# A nanobody against the crossover junction endodeoxyribonuclease RuvC

Target, bacterial RuvC: MIILGIDPGLATIGYGVIDVDKNGKMDCLSYGCIKTESYHSLSTRLRIIYEDMKEIIEKYSPKQVSIEKIFFNKNVTTGISVSHARGVILLAVEQSEIPITEYTPLQLKSKVVGYGHAEKKQVQYMVKNILSLEEVPKPDDAADGLALAICYAYANRGRLYKG

Starting nanobody binder, numbered sequentially along the chain: DVQLQASGGGSVQAGGSLRLSCVASQNISRTYVLGWYRQVPGSQRERVALIDGDNIQYAGSVEGRFTISRDNAKNSIYLQMNNLKPEDSAVYYCRALYRGDYWGQGTQVTVSS

Folding the sequences together gives this model.
């Protein structure tokens, strides 16, 4: 099963693509970022995000999307920017009729590291180890994308291949 | 839909070489994620090699012995297998991923001691 994990943002959207077999073995297929420049208008940045997200979905044909929940306890301007990008991402995924699951950072840390107060570096180290990568994935947003995909695979172990 | 036809399997003594071929029914560009997998009966498929653009990955058990390559003019994916071992005996499957997840029918490789 191919799972796409997405760490939403306006300037940088992290993504990770994993392939999970019926015994829960995980292989990394790809990871990276969608980037938009601040010299573009908001509407242009959102179009770039939409088009690039559609290309990722078309290329990897994921059966599941895992996305981070929005925080509203952070800077309001950042929250608004992430909400714009997240809405466009959700639209692109929905148009391909792919189921979406959302995770908080607490849920992600609990599933990937084993406790909810884990440090970001511990999550990234676990991503490297779980996927047998040579190095911690960079940039950090791409590692977070992979972590979200892993989180879904762990949360749904034994159900990924039920018909 | 992309159809994949795998070939080039056979029987060989340990230390020998084989070259597997996989022909696609349509153009396989750099945008495809291409791979070779293998399966022993009663076991799971394992990834042997993967190409995604300029990125190439090998299973640790085959690194330095196997080489994955592509020929876009022939719509073909290859696996050069050198210094073959009995534990390399399996059915080998090619895979192409882009706007769909496509698999070849497999080709048997048998390595005798």
């Amino acid at each position: 099963m191919i799972i796409l994990g997405i760490d939403p943002g306006l300037a940088t959207i992290g993504y990770g693509v994993i392939d999970v077999d019926k015994n829960g073995k995980m292989d990394c297929l790809s990871y990276g970022c969608i980037k938009t420049e601040s010299y573009h208008s908001l509407s242009t940045r959102l179009r770039i995000i939409y088009e690039d997200m559609k290309e990722i979905i078309e290329k990897y044909s994921p059966k599941q999307v895992s996305i981070e929940k929005i925080f509203f306890n952070k800077n309001v301007t950042t929250g608004i920017s992430v909400s714009h990008a997240r809405g466009v991402i959700l639209l692109a995924v929905e148009q391909s009729e792919i189921p979406i699951t959302e995770y908080t950072p607490l849920q992600l840390k609990s599933k990937v590291v084993g406790y909810g107060h884990a440090e970001k570096k511990q999550v990234q180290y676990m991503v490297k180890n779980i996927l047998s990568l040579e190095e911690v994935p960079k940039p950090d947003d791409a590692a977070d994308g992979l972590a979200l995909a892993i989180c879904y695979a762990y949360a749904n172990r034994g159900r990924l291949y039920k018909g | 839909d992309v159809q994949l036809q795998a070939s080039g399997g056979g029987s060989v003594q340990a230390g020998g070489s084989l070259r597997l071929s996989c022909v696609a029914s349509q153009n396989i560009s750099r945008t495809y994620v291409l791979g070779w997998y293998r399966q022993v009966p009663g076991s799971q498929r394992e990834r042997v090699a993967l190409i995604d653009g300029d990125n190439i990955q090998y299973a640790g058990s085959v690194e330095g012995r196997f080489t994955i390559s592509r020929d876009n003019a022939k719509n073909s994916i290859y696996l050069q297998m050198n210094n073959l071992k009995p534990e390399d005996s399996a059915v080998y499957y090619c895979r192409a991923l882009y706007r769909g997840d496509y698999w070849g029918q497999g080709t048997q490789v048998t390595v005798s001691s």

All structures and binding outcomes here come from computation, not from measurement.

## Y98->S

Y98->S is predicted to weaken binding. In the starting design, the binder's Y98, in CDR3, rests against K59 on a target helix. With serine there, the complex can no longer be modelled reliably. A tyrosine ring offers a broad surface to the carbon chain of a lysine, and serine is probably too small to replace it.

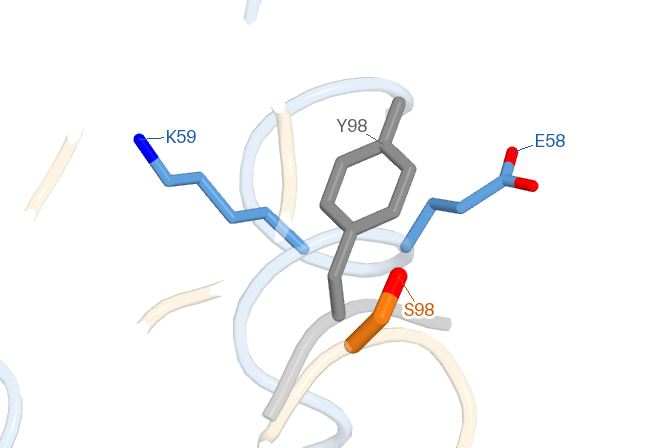
Y98->S near target E58 and K59, with the old side chain in gray, the new one in orange and target residues in blue. Only one of the repeated predictions is pictured each time, with dashes for its possible hydrogen bonds; the discussion ignores those that don't recur across predictions.

## G100->Y

With G100->Y, the binder's predicted affinity for the target falls. G100, also in CDR3, makes a backbone hydrogen bond to S61 in a target loop, whereas the tyrosine candidate has no dependable placement. Glycine fits tight spaces and allows backbone angles that other residues resist, and either property could matter here.

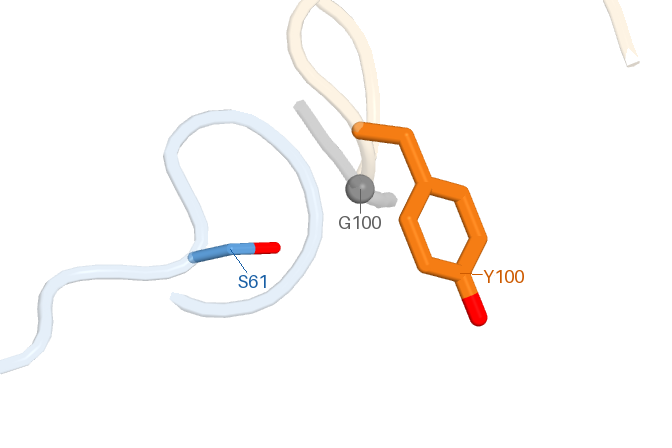
G100->Y beside target S61.

## D52->Y

With D52->Y in place, the binder is expected to underperform the best design so far. D52, in CDR2, forms a salt bridge with target K59 and a hydrogen bond to target Y60. How the tyrosine candidate would dock is uncertain. A bulky ring may be unable to reproduce the close polar contacts of a short side chain.

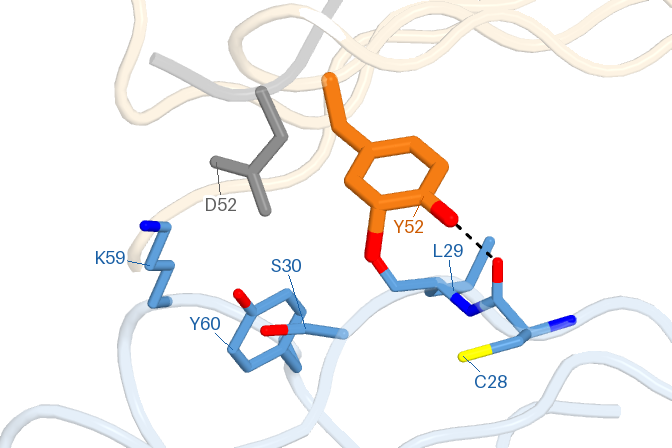
D52->Y among target C28, L29, S30, K59 and Y60.

## L50->P

The prediction for L50->P is reduced affinity. L50, in CDR2, only grazes C28 and L29 on a target strand, yet the proline candidate finds no convincing fit. So light a contact hardly explains the result. Proline restricts the backbone and lacks an amide hydrogen, so it may distort the binder itself.

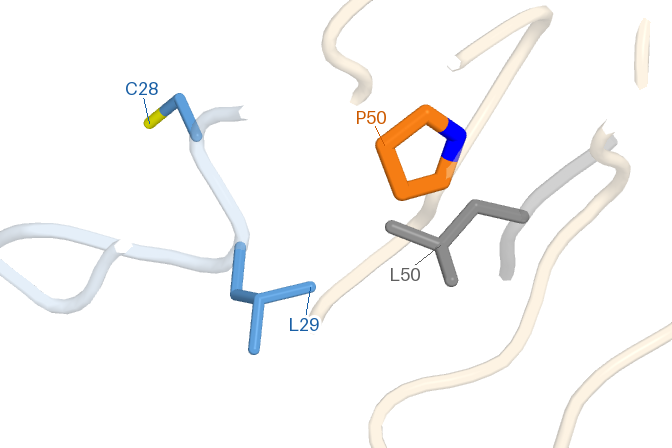
L50->P next to target C28 and L29.

## L97->S

Calculations indicate that L97->S disfavors complex formation. The binder's L97, in CDR3, nestles against target I2 and Y60, a hydrophobic patch where a strand meets a helix. Serine leaves the binding arrangement unresolved, probably because a small polar side chain cannot cover that patch.

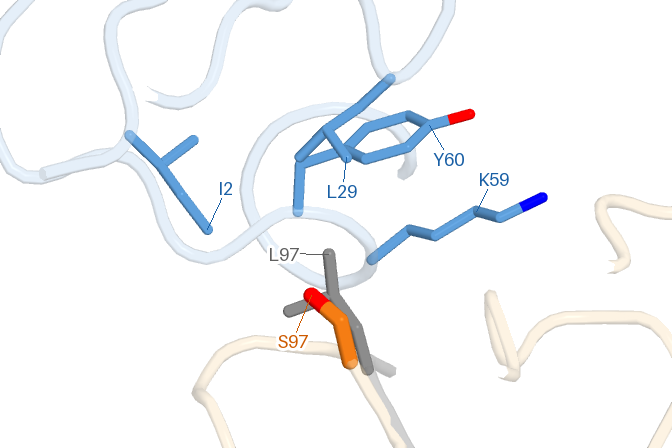
L97->S laid onto the earlier design's pose, with target I2, L29, K59 and Y60.

## L97->V

As for L97->V, predicted binding suffers. Valine keeps the position hydrophobic, but this candidate also lacks a trustworthy placement. It is shorter than leucine and branches closer to the backbone, so it may not reach target I2 and Y60 in the same way. Hydrophobicity alone seems insufficient.

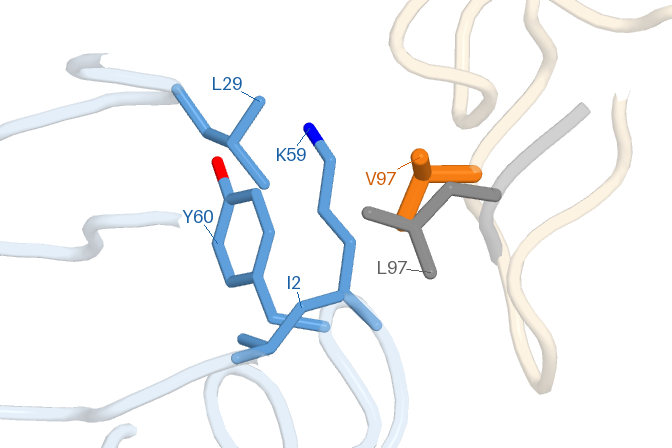
L97->V facing target I2, L29, K59 and Y60.

## T31->N

T31->N is predicted to improve binding. T31, in CDR1, hydrogen-bonds to target K59 through its backbone, while N31 only brushes that lysine, so the contacts do not explain the gain. Asparagine may suit the local shape of the loop better. The change is carried forward, and this candidate becomes the best design so far.

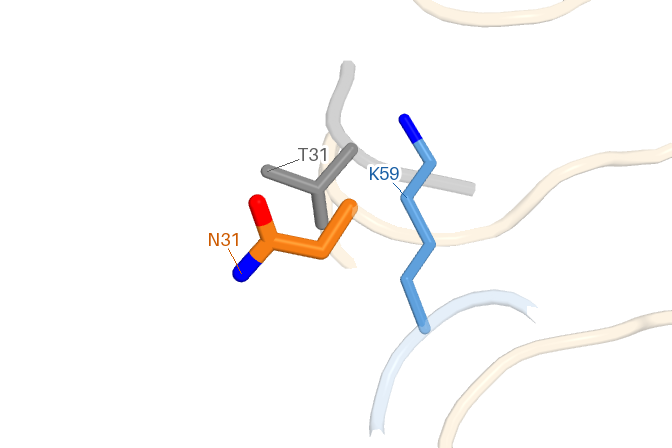
T31->N beside target K59.

## G100->N

With G100->N, computed affinity falls sharply. The binder's glycine has a backbone hydrogen bond to target S61, but with asparagine no credible complex emerges. Asparagine is much smaller than tyrosine and often tolerates unusual backbone angles, so the result suggests that even a modest side chain is hard to accommodate.

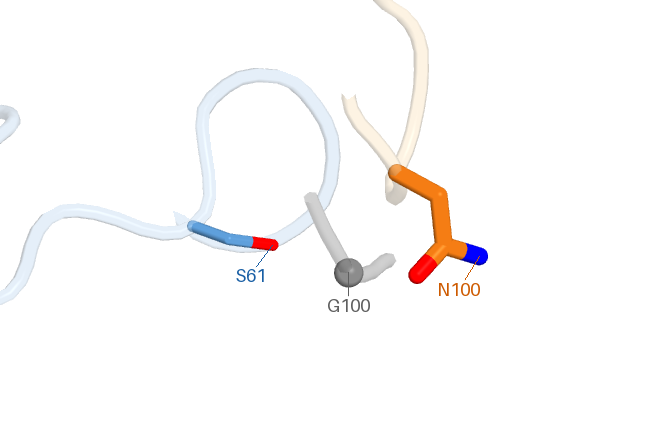
G100->N next to target S61.

## D52->N

With D52->N in place, the binder is predicted to far outbind the best design so far. The salt bridge to target K59 becomes a hydrogen bond, the bond to target Y60 remains, and N52 gains a hydrogen bond to the backbone of target L29.

Asparagine is about the size of aspartate, but its amide can donate hydrogen bonds as well as accept them. That plausibly lets it link the target's strand and helix, and a neutral group also costs less to strip of water. Together with the tyrosine result, this points to compact size and well-matched hydrogen bonding mattering more than charge. The best design so far now carries both N31 and N52.

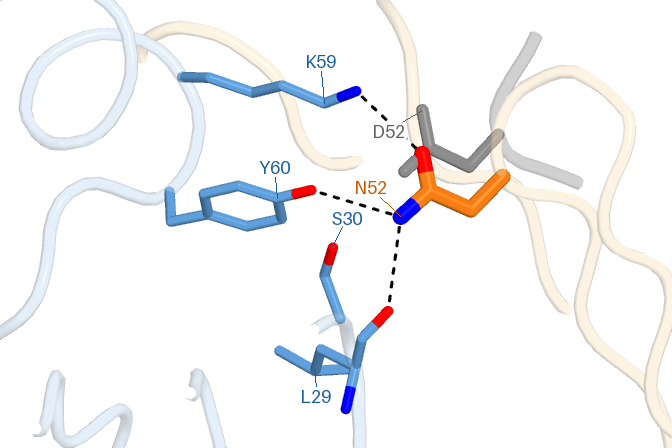
D52->N among target L29, S30, K59 and Y60.

## G100->T

The modelled effect of G100->T is a large loss of affinity. In the best design so far, G100 has only a glancing contact with target S61, yet threonine leaves the docking in doubt. Glycine's value therefore seems to lie in the room or loop shape it allows, which a branched side chain could spoil.

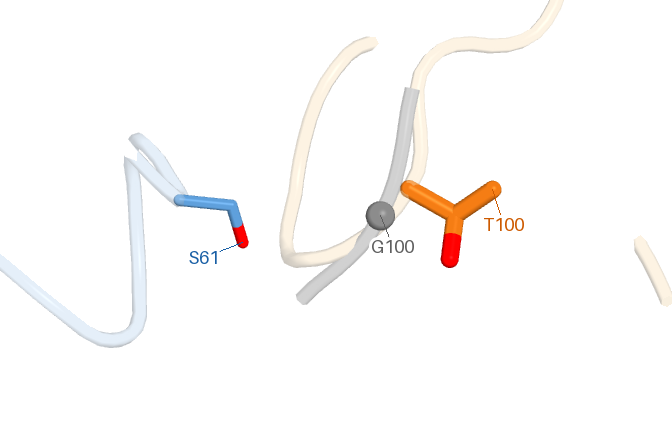
G100->T near target S61.

## Y98->E

Calculations indicate that Y98->E strongly disfavors complex formation. Glutamate could in principle pair with target K59, against which the binder's tyrosine lies, but the candidate settles into no reliable arrangement. As with serine, losing the ring is the likely problem, and an opposite charge does not appear to compensate.

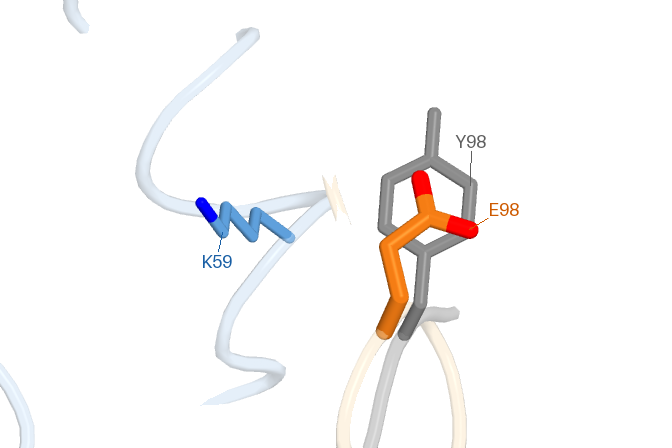
Y98->E beside target K59.

## N31->Q

In the case of N31->Q, predicted binding suffers greatly. In the best design so far, N31 makes a backbone hydrogen bond to target K59, and Q31 makes the same bond, so the contacts again offer no explanation. Glutamine carries the same amide one carbon farther out, and the loop may accommodate that length poorly.

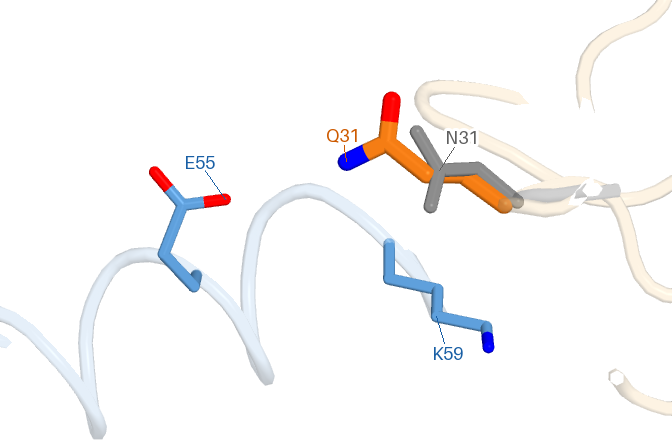
N31->Q near target E55 and K59.

## R95->I

R95->I is predicted to weaken binding considerably. The binder's R95, at the base of CDR3, forms a salt bridge with D19 on a target strand. With isoleucine, the binder's position on the target is unclear. A short hydrocarbon has neither arginine's reach nor its positive charge, and probably leaves that aspartate without a partner.

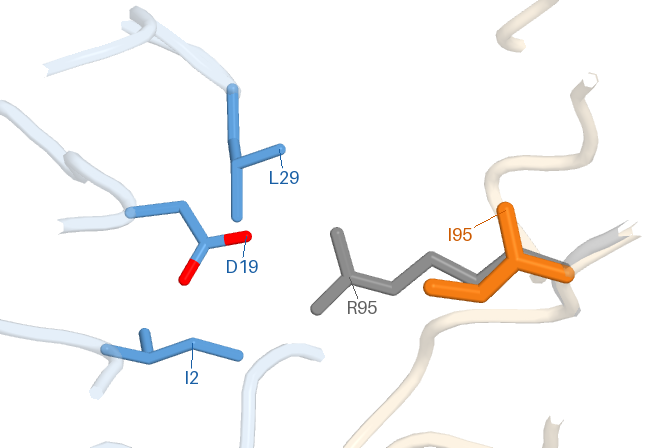
R95->I laid onto the earlier design's pose, with target I2, D19 and L29.

## D101->L

With D101->L, expected affinity falls steeply. D101, in CDR3, makes only faint contact with target I2. Leucine might seem a natural neighbor for an isoleucine, but the candidate yields no well-defined complex. The contacts do not account for this; one possibility is that the aspartate helps hold CDR3 in shape.

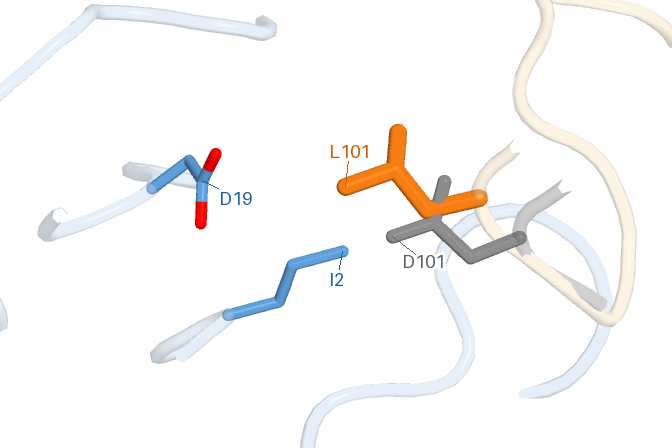
D101->L near target I2 and D19.

## G100->D

With G100->D in place, the binder is expected to fall far short of the best design so far. The glycine's light contact with target S61 goes, and D100 makes no consistent contact of its own. Elsewhere, the binder's R99 loses its backbone-to-backbone hydrogen bond with target E58.

The binder's framework gains contacts: Y37 hydrogen-bonds to target D27, R47 forms a salt bridge with it, and Q44 leans against target K25. These apparently do not make up for the loss. A side chain at position 100 may displace the neighboring CDR3 backbone, which would fit the other substitutions here too.

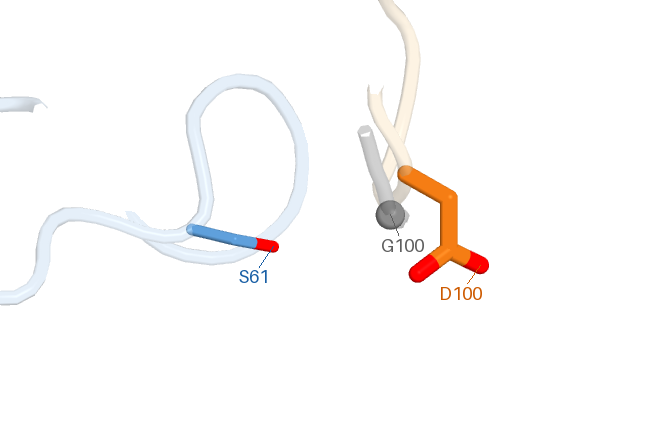
G100->D beside target S61.

## Q57->R

The prediction for Q57->R is lower affinity. Q57, in CDR2, just skims target C28, whereas R57 presses against it and hydrogen-bonds to its backbone. The binder's Q44 also meets target K25, its R47 forms a salt bridge with target D27, and its N52 bonds to target S30.

However, R47 loses its own hydrogen bond to the C28 backbone. The two arginines may compete for that site, though the contacts do not settle the cause. A richer set of contacts need not mean tighter predicted binding.

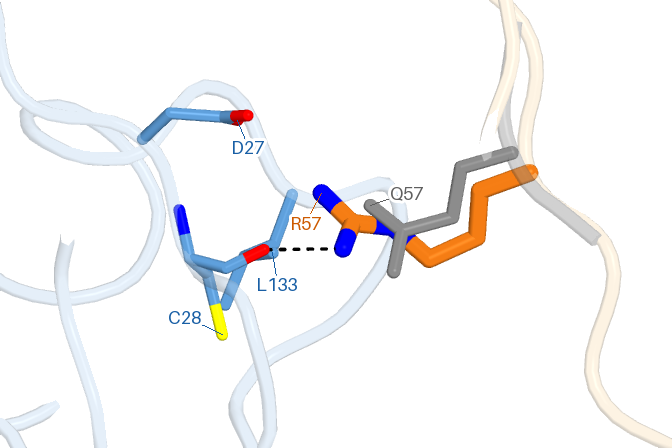
Q57->R near target D27, C28 and L133.

## L97->M

Calculations indicate that L97->M strongly disfavors complex formation. Methionine is hydrophobic and close to leucine in volume, yet the fit against target I2 and Y60 gives way to an uncertain placement. Taken with serine and valine, this unbranched, flexible side chain suggests that the patch needs leucine's particular shape.

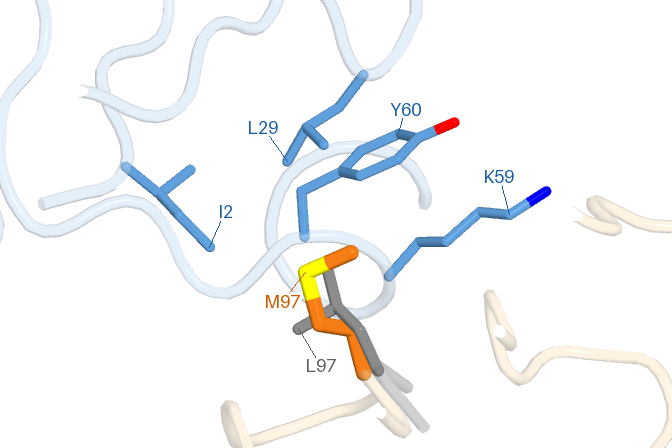
L97->M facing target I2, L29, K59 and Y60.

## The best design overall

The best design carries T31->N and D52->N. It is predicted to bind far better than the starting nanobody, although confidence in its modelled interface is only moderate.

Final sequence: DVQLQASGGGSVQAGGSLRLSCVASQNISRNYVLGWYRQVPGSQRERVALINGDNIQYAGSVEGRFTISRDNAKNSIYLQMNNLKPEDSAVYYCRALYRGDYWGQGTQVTVSS

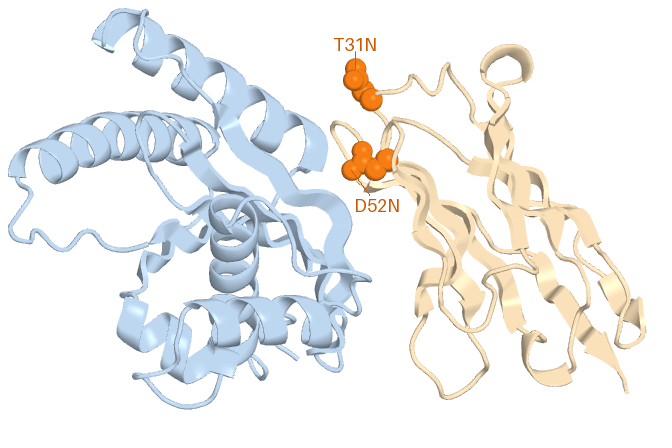
The whole final complex, with the target in pale blue, the binder in pale orange and the side chains changed from the start as orange spheres.

## What this target wants from a binder

The predictions favor a binder that surrounds target E58, K59 and Y60 at the end of a helix while also gripping the neighboring strands. In CDR2, they favor a compact, neutral amide at position 52, hydrogen-bonding to target K59, Y60 and the L29 backbone. In CDR1, they prefer asparagine at 31 to threonine or glutamine, for reasons the contacts leave open.

In CDR3, the favored residues are arginine at 95 to pair with target D19, leucine at 97 to cover target I2 and Y60, and tyrosine at 98 to lie along target K59. Glycine at 100 and aspartate at 101 are worth keeping despite their slight contacts, as are leucine at 50, which rests against target L29 in the final model, and glutamine at 57.

Other binder residues contribute contacts but were never varied. R99 holds target E58 through a salt bridge and backbone bonding, V33 sits against target Y60, Q44 meets target N23, and R47 engages target D27 and C28. The binder's E63 lies near the like-charged target E134, a possible but untested liability.

The predictions argue against adding a side chain at 100, reshaping the leucine at 97, removing the ring at 98 or the charge at 95, and placing a bulky ring at 52, proline at 50, arginine at 57 or leucine at 101. They favor small refinements of polar side chains in CDR1 and CDR2, with CDR3 left intact.